# Substitutions in a minibinder against a cellulosomal glycoside hydrolase

A phenylalanine on a loop, ringed by hydrophobic side chains from the binder, marks this site on the cellulosomal family-48 processive glycoside hydrolase of Pseudobacteroides cellulosolvens. All structures and effects on binding described here came from computational prediction, not from laboratory measurement.

Target sequence: MFVKLKGDLNGDGVINMADVMILAQSFGKAIGNPGVNEKADLNNDGVINSDDAIILAQYFGKTKSAEVVMF

Starting design, 92 residues: SNYMRRILRESRRELERLLRDAVKKRDPEGMVIAVVVAFILFRAARLHGLEGIIRNIARRVLREGEKMLKKTKDPEVKRRLRQAVNDLRRIL

Backbone model:
């Protein structure tokens, strides 16, 4: 079974500063607006805010081989 | 663990660079990024009992973010910066 690593916004198998930067660049924007990375909407509520940042923080430092996350 | 300490210290160095660059360039968009990064790293560190690694840089980011917020004129960037600054202040 393939599972997606939650918070791996650039798909590189690690949740690190690269993913943090992607979320930070979209912060305060709603899905559909220019410059928004839709993957940063981690709770699927249509906006990218501190709720998503809290979720990303939970997975910070995790890797695909060390963690299994179901969407 | 030593792994989480190491990656937090590495990330702290990157946050210090982000802050330095945003202040030097007087870049409100860069400051939004620095403030959000500080928020994420502090929350991550706190979950592991390591918030002390991030606390001092996060406080500096907050102070500089508040200063830049007063000078920011672009309404959308100002709104985003205010939101980020308020969120960071609340958790520190």
């Amino acid at each position: 079974m393939f599972v997606k690593l939650k918070g791996d916004l650039n798909g590189d198998g690690v949740i690190n500063m690269a993913d943090v930067m992607i979320l930070a660049q979209s912060f305060g924007k709603a899905i559909g607006n220019p410059g928004v990375n839709e993957k940063a909407d981690l709770n699927n509520d249509g906006v990218i805010n501190s709720d998503d940042a809290i979720i990303l923080a939970q997975y910070f430092g995790k890797t695909k081989s060390a963690e299994v996350v179901m969407f | 663990s030593n792994y989480m300490r190491r990656i937090l210290r590495e990330s702290r160095r990157e946050l210090e660079r982000l802050l330095r660059d945003a202040v030097k360039k007087r870049d409100p968009e860069g400051m939004v990024i620095a403030v959000v990064v500080a928020f994420i790293l502090f929350r991550a560190a706190r979950l592991h009992g390591l918030e002390g690694i991030i606390r001092n840089i996060a406080r500096r980011v907050l102070r500089e973010g508040e200063k830049m917020l007063k000078k920011t004129k672009d309404p959308e960037v100002k709104r985003r910066l205010r939101q980020a600054v308020n969120d960071l202040r609340r958790i520190l």

That phenylalanine, the target's Phe60, met binder helices 1 and 2. Helix 2 also crossed a largely nonpolar surface that included the target's Met17, Val20, Ala24, Ile54 and Ala57, while helix 4 lay against the target loop carrying Phe27. Every substitution was made in the binder, and each trial was built on and compared with the best design so far.

## Trial 1: Leucine in place of Ile7

Ile7, in binder helix 1, rested against the target's Phe60. With leucine in its place, the predicted hold on the target was far tighter, and the substitution was carried forward. Leu7 touched the same ring. Leucine branches farther from the backbone and suits a helix better, which may have improved the fit.

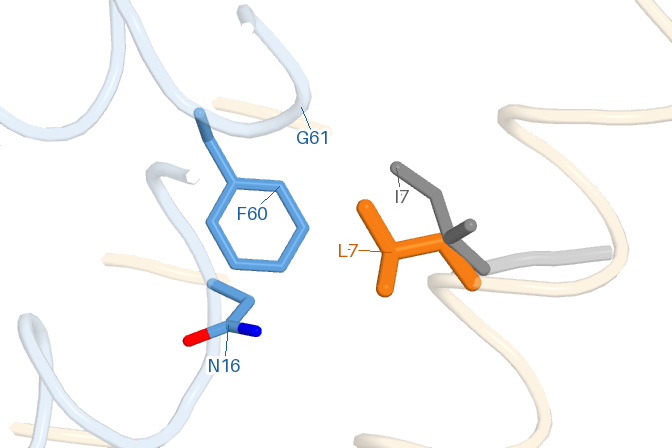
Leucine in place of Ile7, with the old side chain in gray, the new one in orange and the target's Asn16, Phe60 and Gly61 in blue. Only one of the repeated predictions is pictured each time, with dashes for its possible hydrogen bonds; the description keeps to bonds found in a majority of the models.

## Trial 2: Glycine in place of Val36

Val36, in binder helix 2, sat against the target's Ala24 and Phe27. Introducing glycine produced a large loss in predicted binding, so valine stayed. The binder could no longer be placed reliably on the target. Glycine probably left a hole in the interface and weakened the helix.

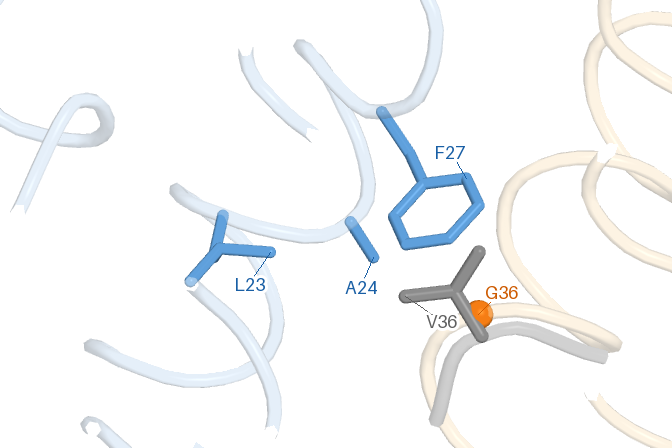
Glycine in place of Val36, near the target's Leu23, Ala24 and Phe27.

## Trial 3: Methionine in place of Leu41

Leu41, in binder helix 2, bridged the target's Met17 and Phe60. With methionine there, the target was expected to be held far more weakly, and leucine was kept. Met41 still reached Met17 but not Phe60, suggesting that leucine's forked tip spanned the two better than a flexible, unbranched chain.

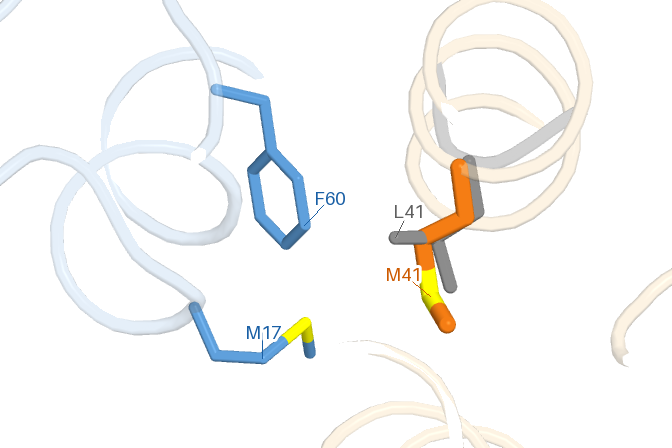
Methionine in place of Leu41, with the target's Met17 and Phe60.

## Trial 4: Isoleucine in place of Val36

Isoleucine added a carbon where the binder's Val36 met the target's Ala24 and Phe27. The modelled interface was far worse, and valine remained. Ile36 touched the same residues, so the contacts did not explain the loss. Together with the glycine result, it suggested a space closely matched to valine.

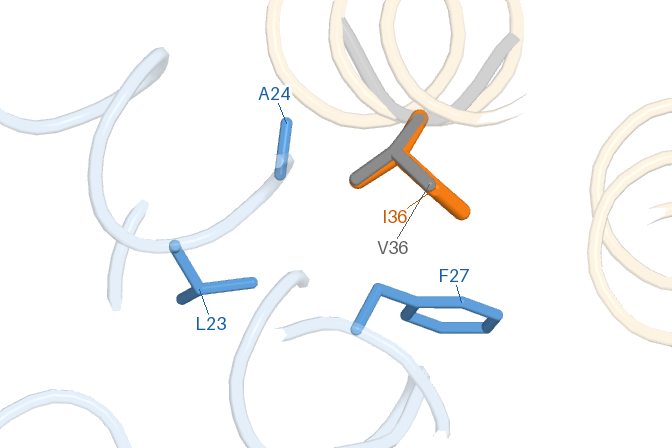
Isoleucine in place of Val36, beside the target's Leu23, Ala24 and Phe27.

## Trial 5: Glycine in place of Tyr3 and tyrosine in place of Leu8

In binder helix 1, Tyr3 lay against the target's Gly61 and hydrogen-bonded to its backbone, while Leu8 touched the target's Phe60. Glycine at 3 with tyrosine at 8 strongly disfavored predicted binding, and neither was kept. No dependable arrangement of the complex emerged. A lost hydrogen bond, crowding at Phe60, or both could have been responsible.

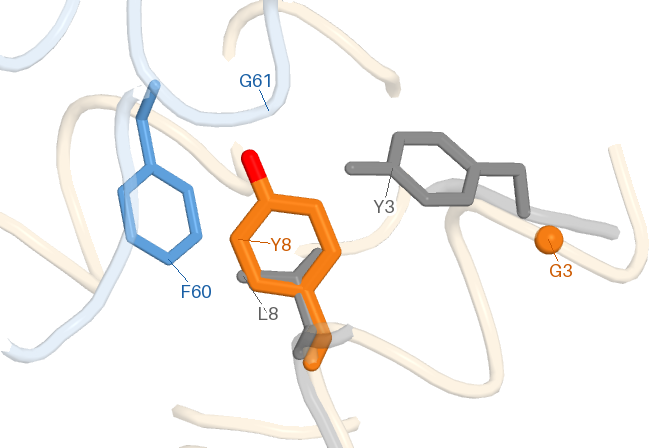
Glycine in place of Tyr3 and tyrosine in place of Leu8, with the target's Phe60 and Gly61.

## Trial 6: Tyrosines in place of Ile33 and Ala84

Ile33, in binder helix 2, contacted the target's Met21, Ala24 and Gln25, and Ala84, in helix 4, touched the target's Phe27. With tyrosine at both positions, computed binding moved sharply downward, and the pair was dropped. The binder's placement became uncertain. Either ring may have been too bulky, but neither was tried alone.

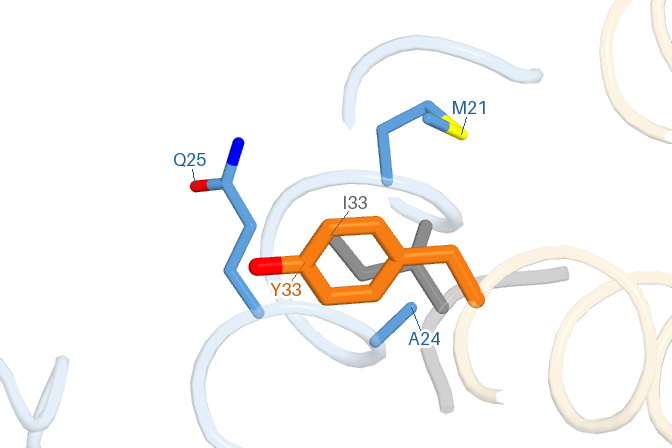
Tyrosine in place of Ile33, near the target's Met21, Ala24 and Gln25.

## Trial 7: Asparagine in place of Ile33

Asparagine put a polar amide where the binder's Ile33 had met the target's Met21, Ala24 and Gln25. The predicted hold was tighter, and this became the best design so far. Asn33 touched only Met21, so the contacts offered no clear reason for the gain. Extensive hydrophobic packing here was apparently dispensable.

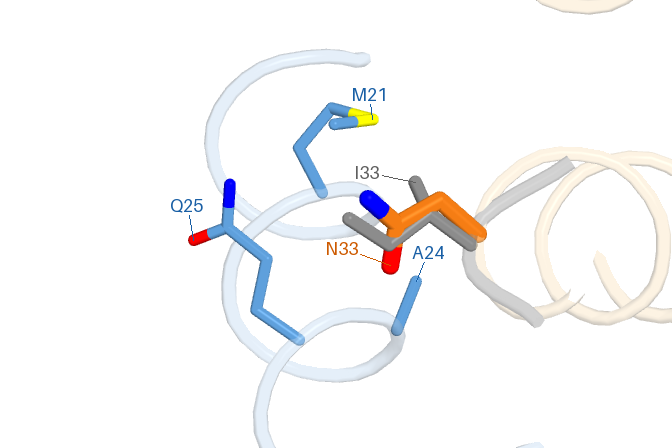
Asparagine in place of Ile33, with the target's Met21, Ala24 and Gln25.

## Trial 8: Aspartate in place of Ser11

Ser11, in binder helix 1, lay against the target's Met17. Introducing aspartate produced a loss in predicted binding, so serine stayed. Asp11 still touched Met17, but the binder's Leu8 parted from the target's Phe60, and its Leu41 from Met17. A charge beside this nonpolar patch may have disturbed the surrounding packing.

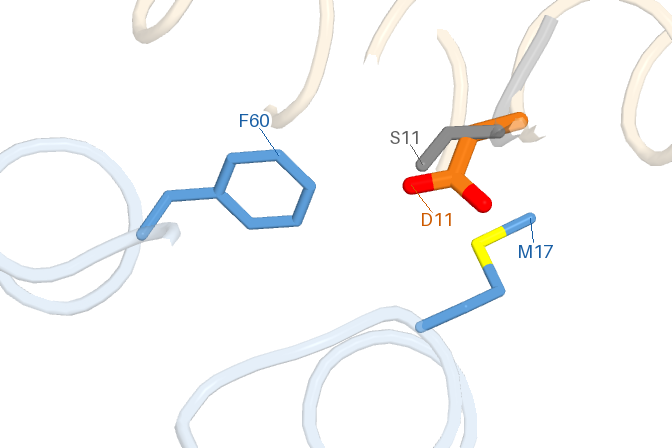
Aspartate in place of Ser11, near the target's Met17 and Phe60.

## Trial 9: Phenylalanine in place of Val37 and lysine in place of Arg80

Val37, in binder helix 2, touched the target's Met17 and Val20. Arg80, in helix 4, hydrogen-bonded to the backbone of the target's Phe27 and lay along Gly28 and the similarly charged Lys29. With phenylalanine at 37 and lysine at 80, the target was expected to be held far more weakly, and both were discarded. The prediction gave no trustworthy binding position. Crowding by the ring was plausible, though losing arginine could also have mattered.

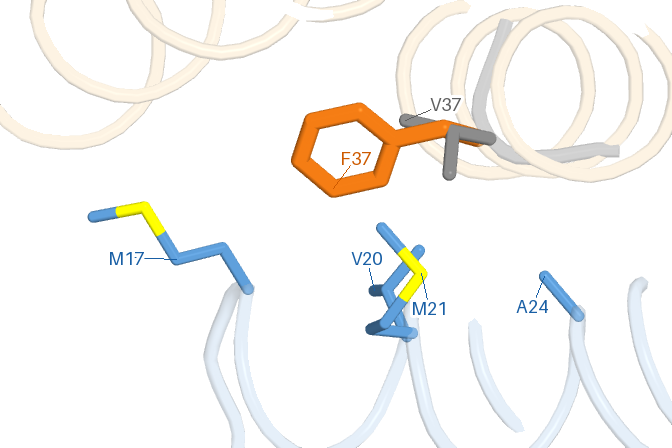
Phenylalanine in place of Val37, with the target's Met17, Val20, Met21 and Ala24.

## Trial 10: Methionine in place of Phe39

Phe39, in binder helix 2, covered the target's Ser50, Ala53 and Ile54. With methionine, the modelled interface was about equal to that of the best design so far, and phenylalanine stayed. Met39 touched the target's Phe27 instead, and the binder's Ile40 gained contact with the target's Leu23. The new packing perhaps offset what was lost.

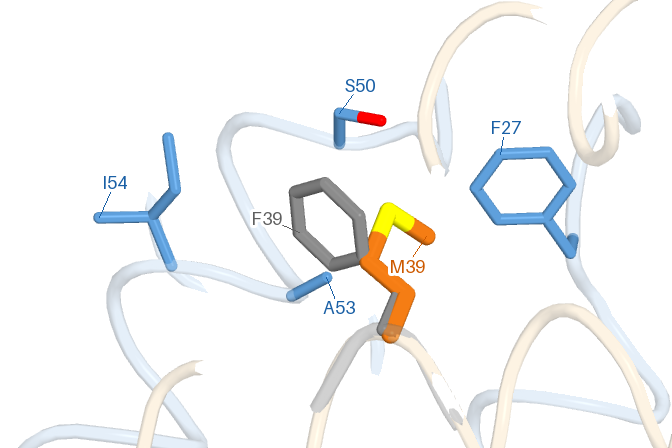
Methionine in place of Phe39, among the target's Phe27, Ser50, Ala53 and Ile54.

## Trial 11: Isoleucine in place of Asn33 and glycine in place of Val37

In binder helix 2, Asn33 touched the target's Met21, and Val37 the target's Met17 and Val20. Restoring isoleucine at 33 while placing glycine at 37 favored predicted binding, and both were carried forward.

Ile33 met the target's Ala24 and Gln25, while Gly37 only grazed Val20. The binder's Arg80 gained a hydrogen bond to the Gln25 backbone, and its Asp87 lost one to the target's Ser50. This design differed from that of trial 1 only by Gly37, which pointed indirectly to a benefit from glycine. Removing the side chain may have let the helix settle more comfortably against the target.

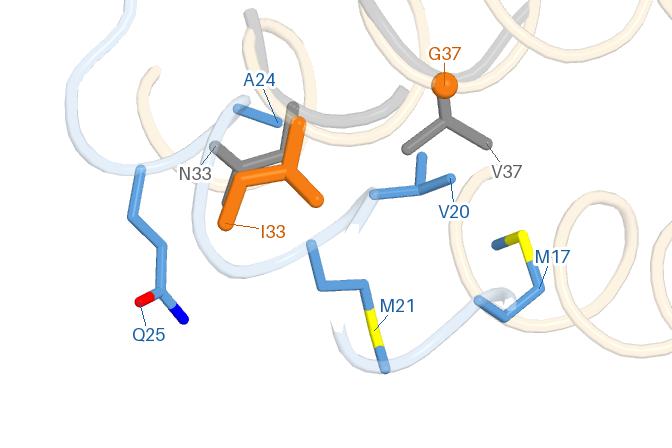
Isoleucine in place of Asn33 and glycine in place of Val37, with the target's Met17, Val20, Met21, Ala24 and Gln25.

## Trial 12: Valine in place of Leu69

Leu69, in binder helix 3, had no consistent contact with the target. With valine there, computed binding moved neither up nor down appreciably, and leucine was retained. Val69 also lay outside the interface, which probably explained the indifference.

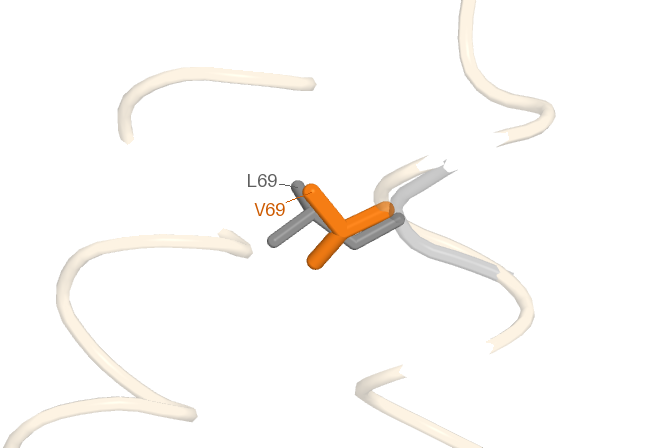
Valine in place of Leu69, with no target residue near enough to be drawn.

## Trial 13: Arginine in place of Glu14

Glu14, in binder helix 1, leaned on the target's Met17. With arginine in its place, the predicted hold was far looser, so glutamate stayed. Arg14 also touched Met17, leaving the loss unexplained by contacts. The reversed charge or the greater length may have been unsuitable.

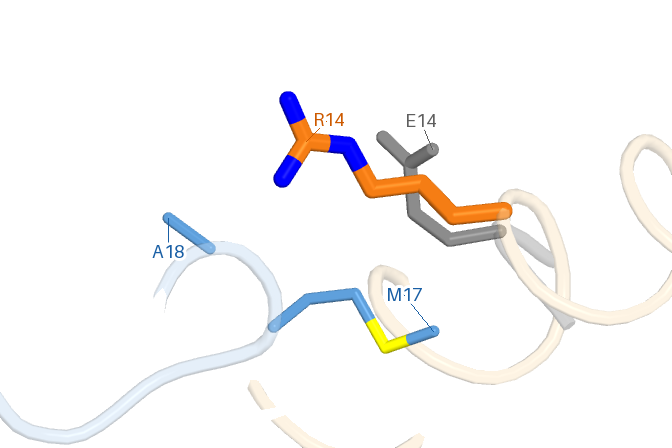
Arginine in place of Glu14, beside the target's Met17 and Ala18.

## Trial 14: Lysine in place of Arg43

Arg43, in binder helix 2, rested on the target's Ile54. Introducing lysine produced essentially no net change in predicted binding, and arginine was kept. Lys43 made the same contact, probably because both side chains offer a hydrocarbon stretch beneath a positive tip.

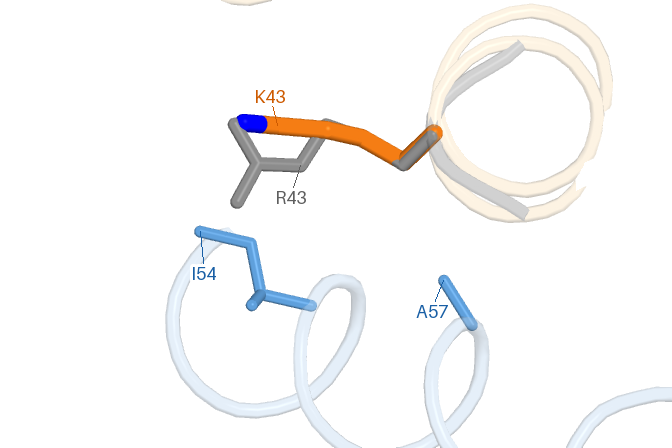
Lysine in place of Arg43, near the target's Ile54 and Ala57.

## Trial 15: Glutamate in place of Gly37 and proline in place of Asp87

Gly37, in binder helix 2, scarcely reached the target's Val20, and Asp87, in helix 4, touched the target's Ser50. With glutamate at 37 and proline at 87, the target was expected to be held far more weakly, and neither was adopted.

Glu37 lay against the target's Met17 and Val20, and Pro87 still met Ser50. The binder's Val32 and Ile33 picked up the target's Phe27 and Met21, respectively. However, the binder's Phe39 lost Ser50, its Gln83 lost Phe27, and its Arg80 lost the hydrogen bond to the target's Gln25. A charge on nonpolar surface or a proline distorting helix 4 could have caused this rearrangement.

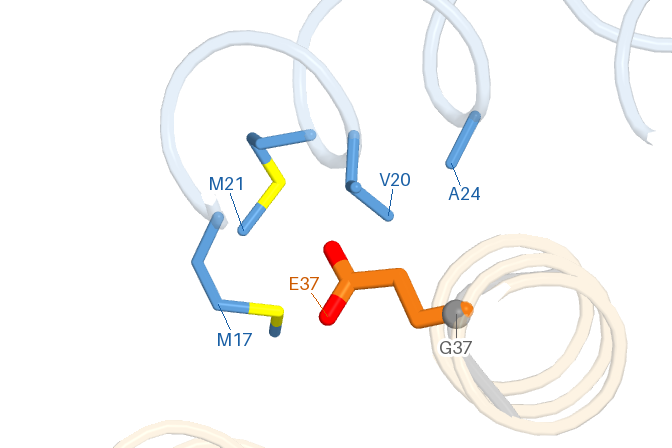
Glutamate in place of Gly37, with the target's Met17, Val20, Met21 and Ala24.

## Trial 16: Lysine in place of Ala44

Ala44, in binder helix 2, nestled against the target's Ala57 and Phe60. With lysine, the modelled interface was far worse, and alanine remained. Lys44 still touched Phe60 and hydrogen-bonded to the target backbone at Ala57, Gln58 and Phe60, while the binder's Ile33 gained the target's Met21. Yet the binder's Met4 and Leu8 came away from Phe60, and its Leu47 from Gln58. The long side chain seemingly displaced packing worth more than its hydrogen bonds.

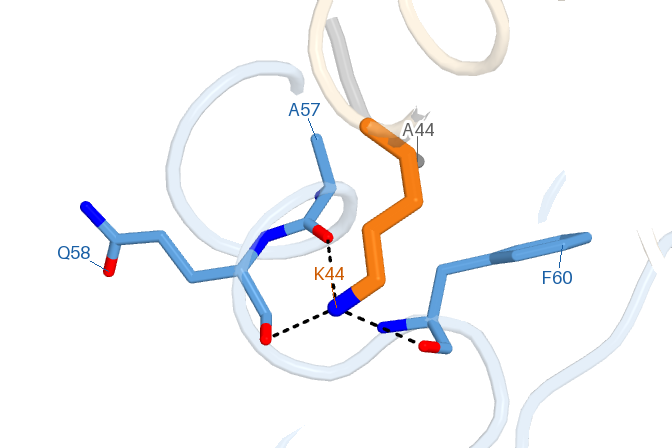
Lysine in place of Ala44, beside the target's Ala57, Gln58 and Phe60.

## Trial 17: Methionine in place of Phe39, alongside Ile33 and Gly37

In the binder now carrying Ile33 and Gly37, Phe39 still covered the target's Ser50, Ala53 and Ile54. With methionine, computed binding stayed about level, and phenylalanine was again kept. Met39 switched to the target's Phe27, and the binder's Asp87 exchanged its packing against Ser50 for a hydrogen bond. As in trial 10, the trade appeared even.

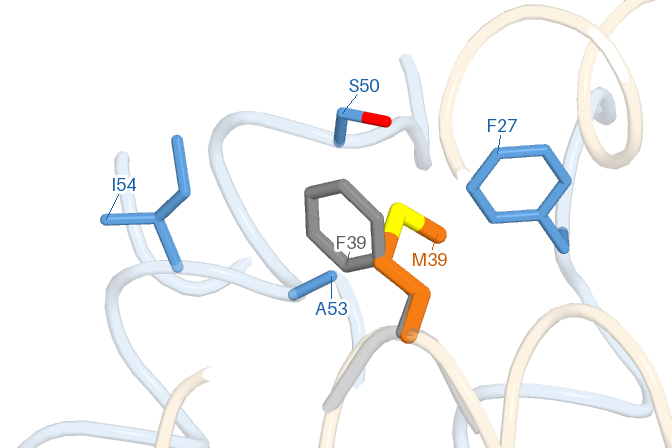
Methionine in place of Phe39, with the target's Phe27, Ser50, Ala53 and Ile54.

## The best design and what the target wants

The best design came from trial 11 and was predicted to bind far better than the start. It carried leucine in place of Ile7 and glycine in place of Val37.

Final sequence: SNYMRRLLRESRRELERLLRDAVKKRDPEGMVIAVVGAFILFRAARLHGLEGIIRNIARRVLREGEKMLKKTKDPEVKRRLRQAVNDLRRIL

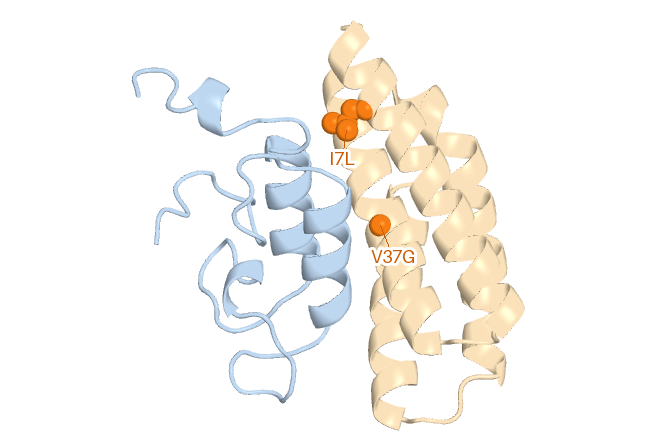
The whole final complex, with the target in pale blue, the binder in pale orange and the side chains that differ from the start as orange spheres.

The predictions favored a hydrophobic collar around the target's Phe60, formed by the binder's Met4, Leu7, Leu8, Leu41 and Ala44, with leucine preferred at 7 and 41 and a small side chain at 44. Along binder helix 2, they favored valine at 36 and, apparently, minimal bulk at 37. Ile40 contributed nonpolar packing but was never varied. In helix 4, Arg79 and Arg80 hydrogen-bonded to the target backbone around Phe27, though their value was not tested separately.

The predictions left some freedom in the binder, accepting isoleucine or asparagine at 33, phenylalanine or methionine at 39, and arginine or lysine at 43. They disfavored aspartate at 11 and arginine at 14, both beside the target's Met17, and every paired substitution that brought an aromatic ring or a proline into the interface. Above all, they favored closely fitted side chains, and new hydrogen bonds did not make up for lost packing around the target's Phe60.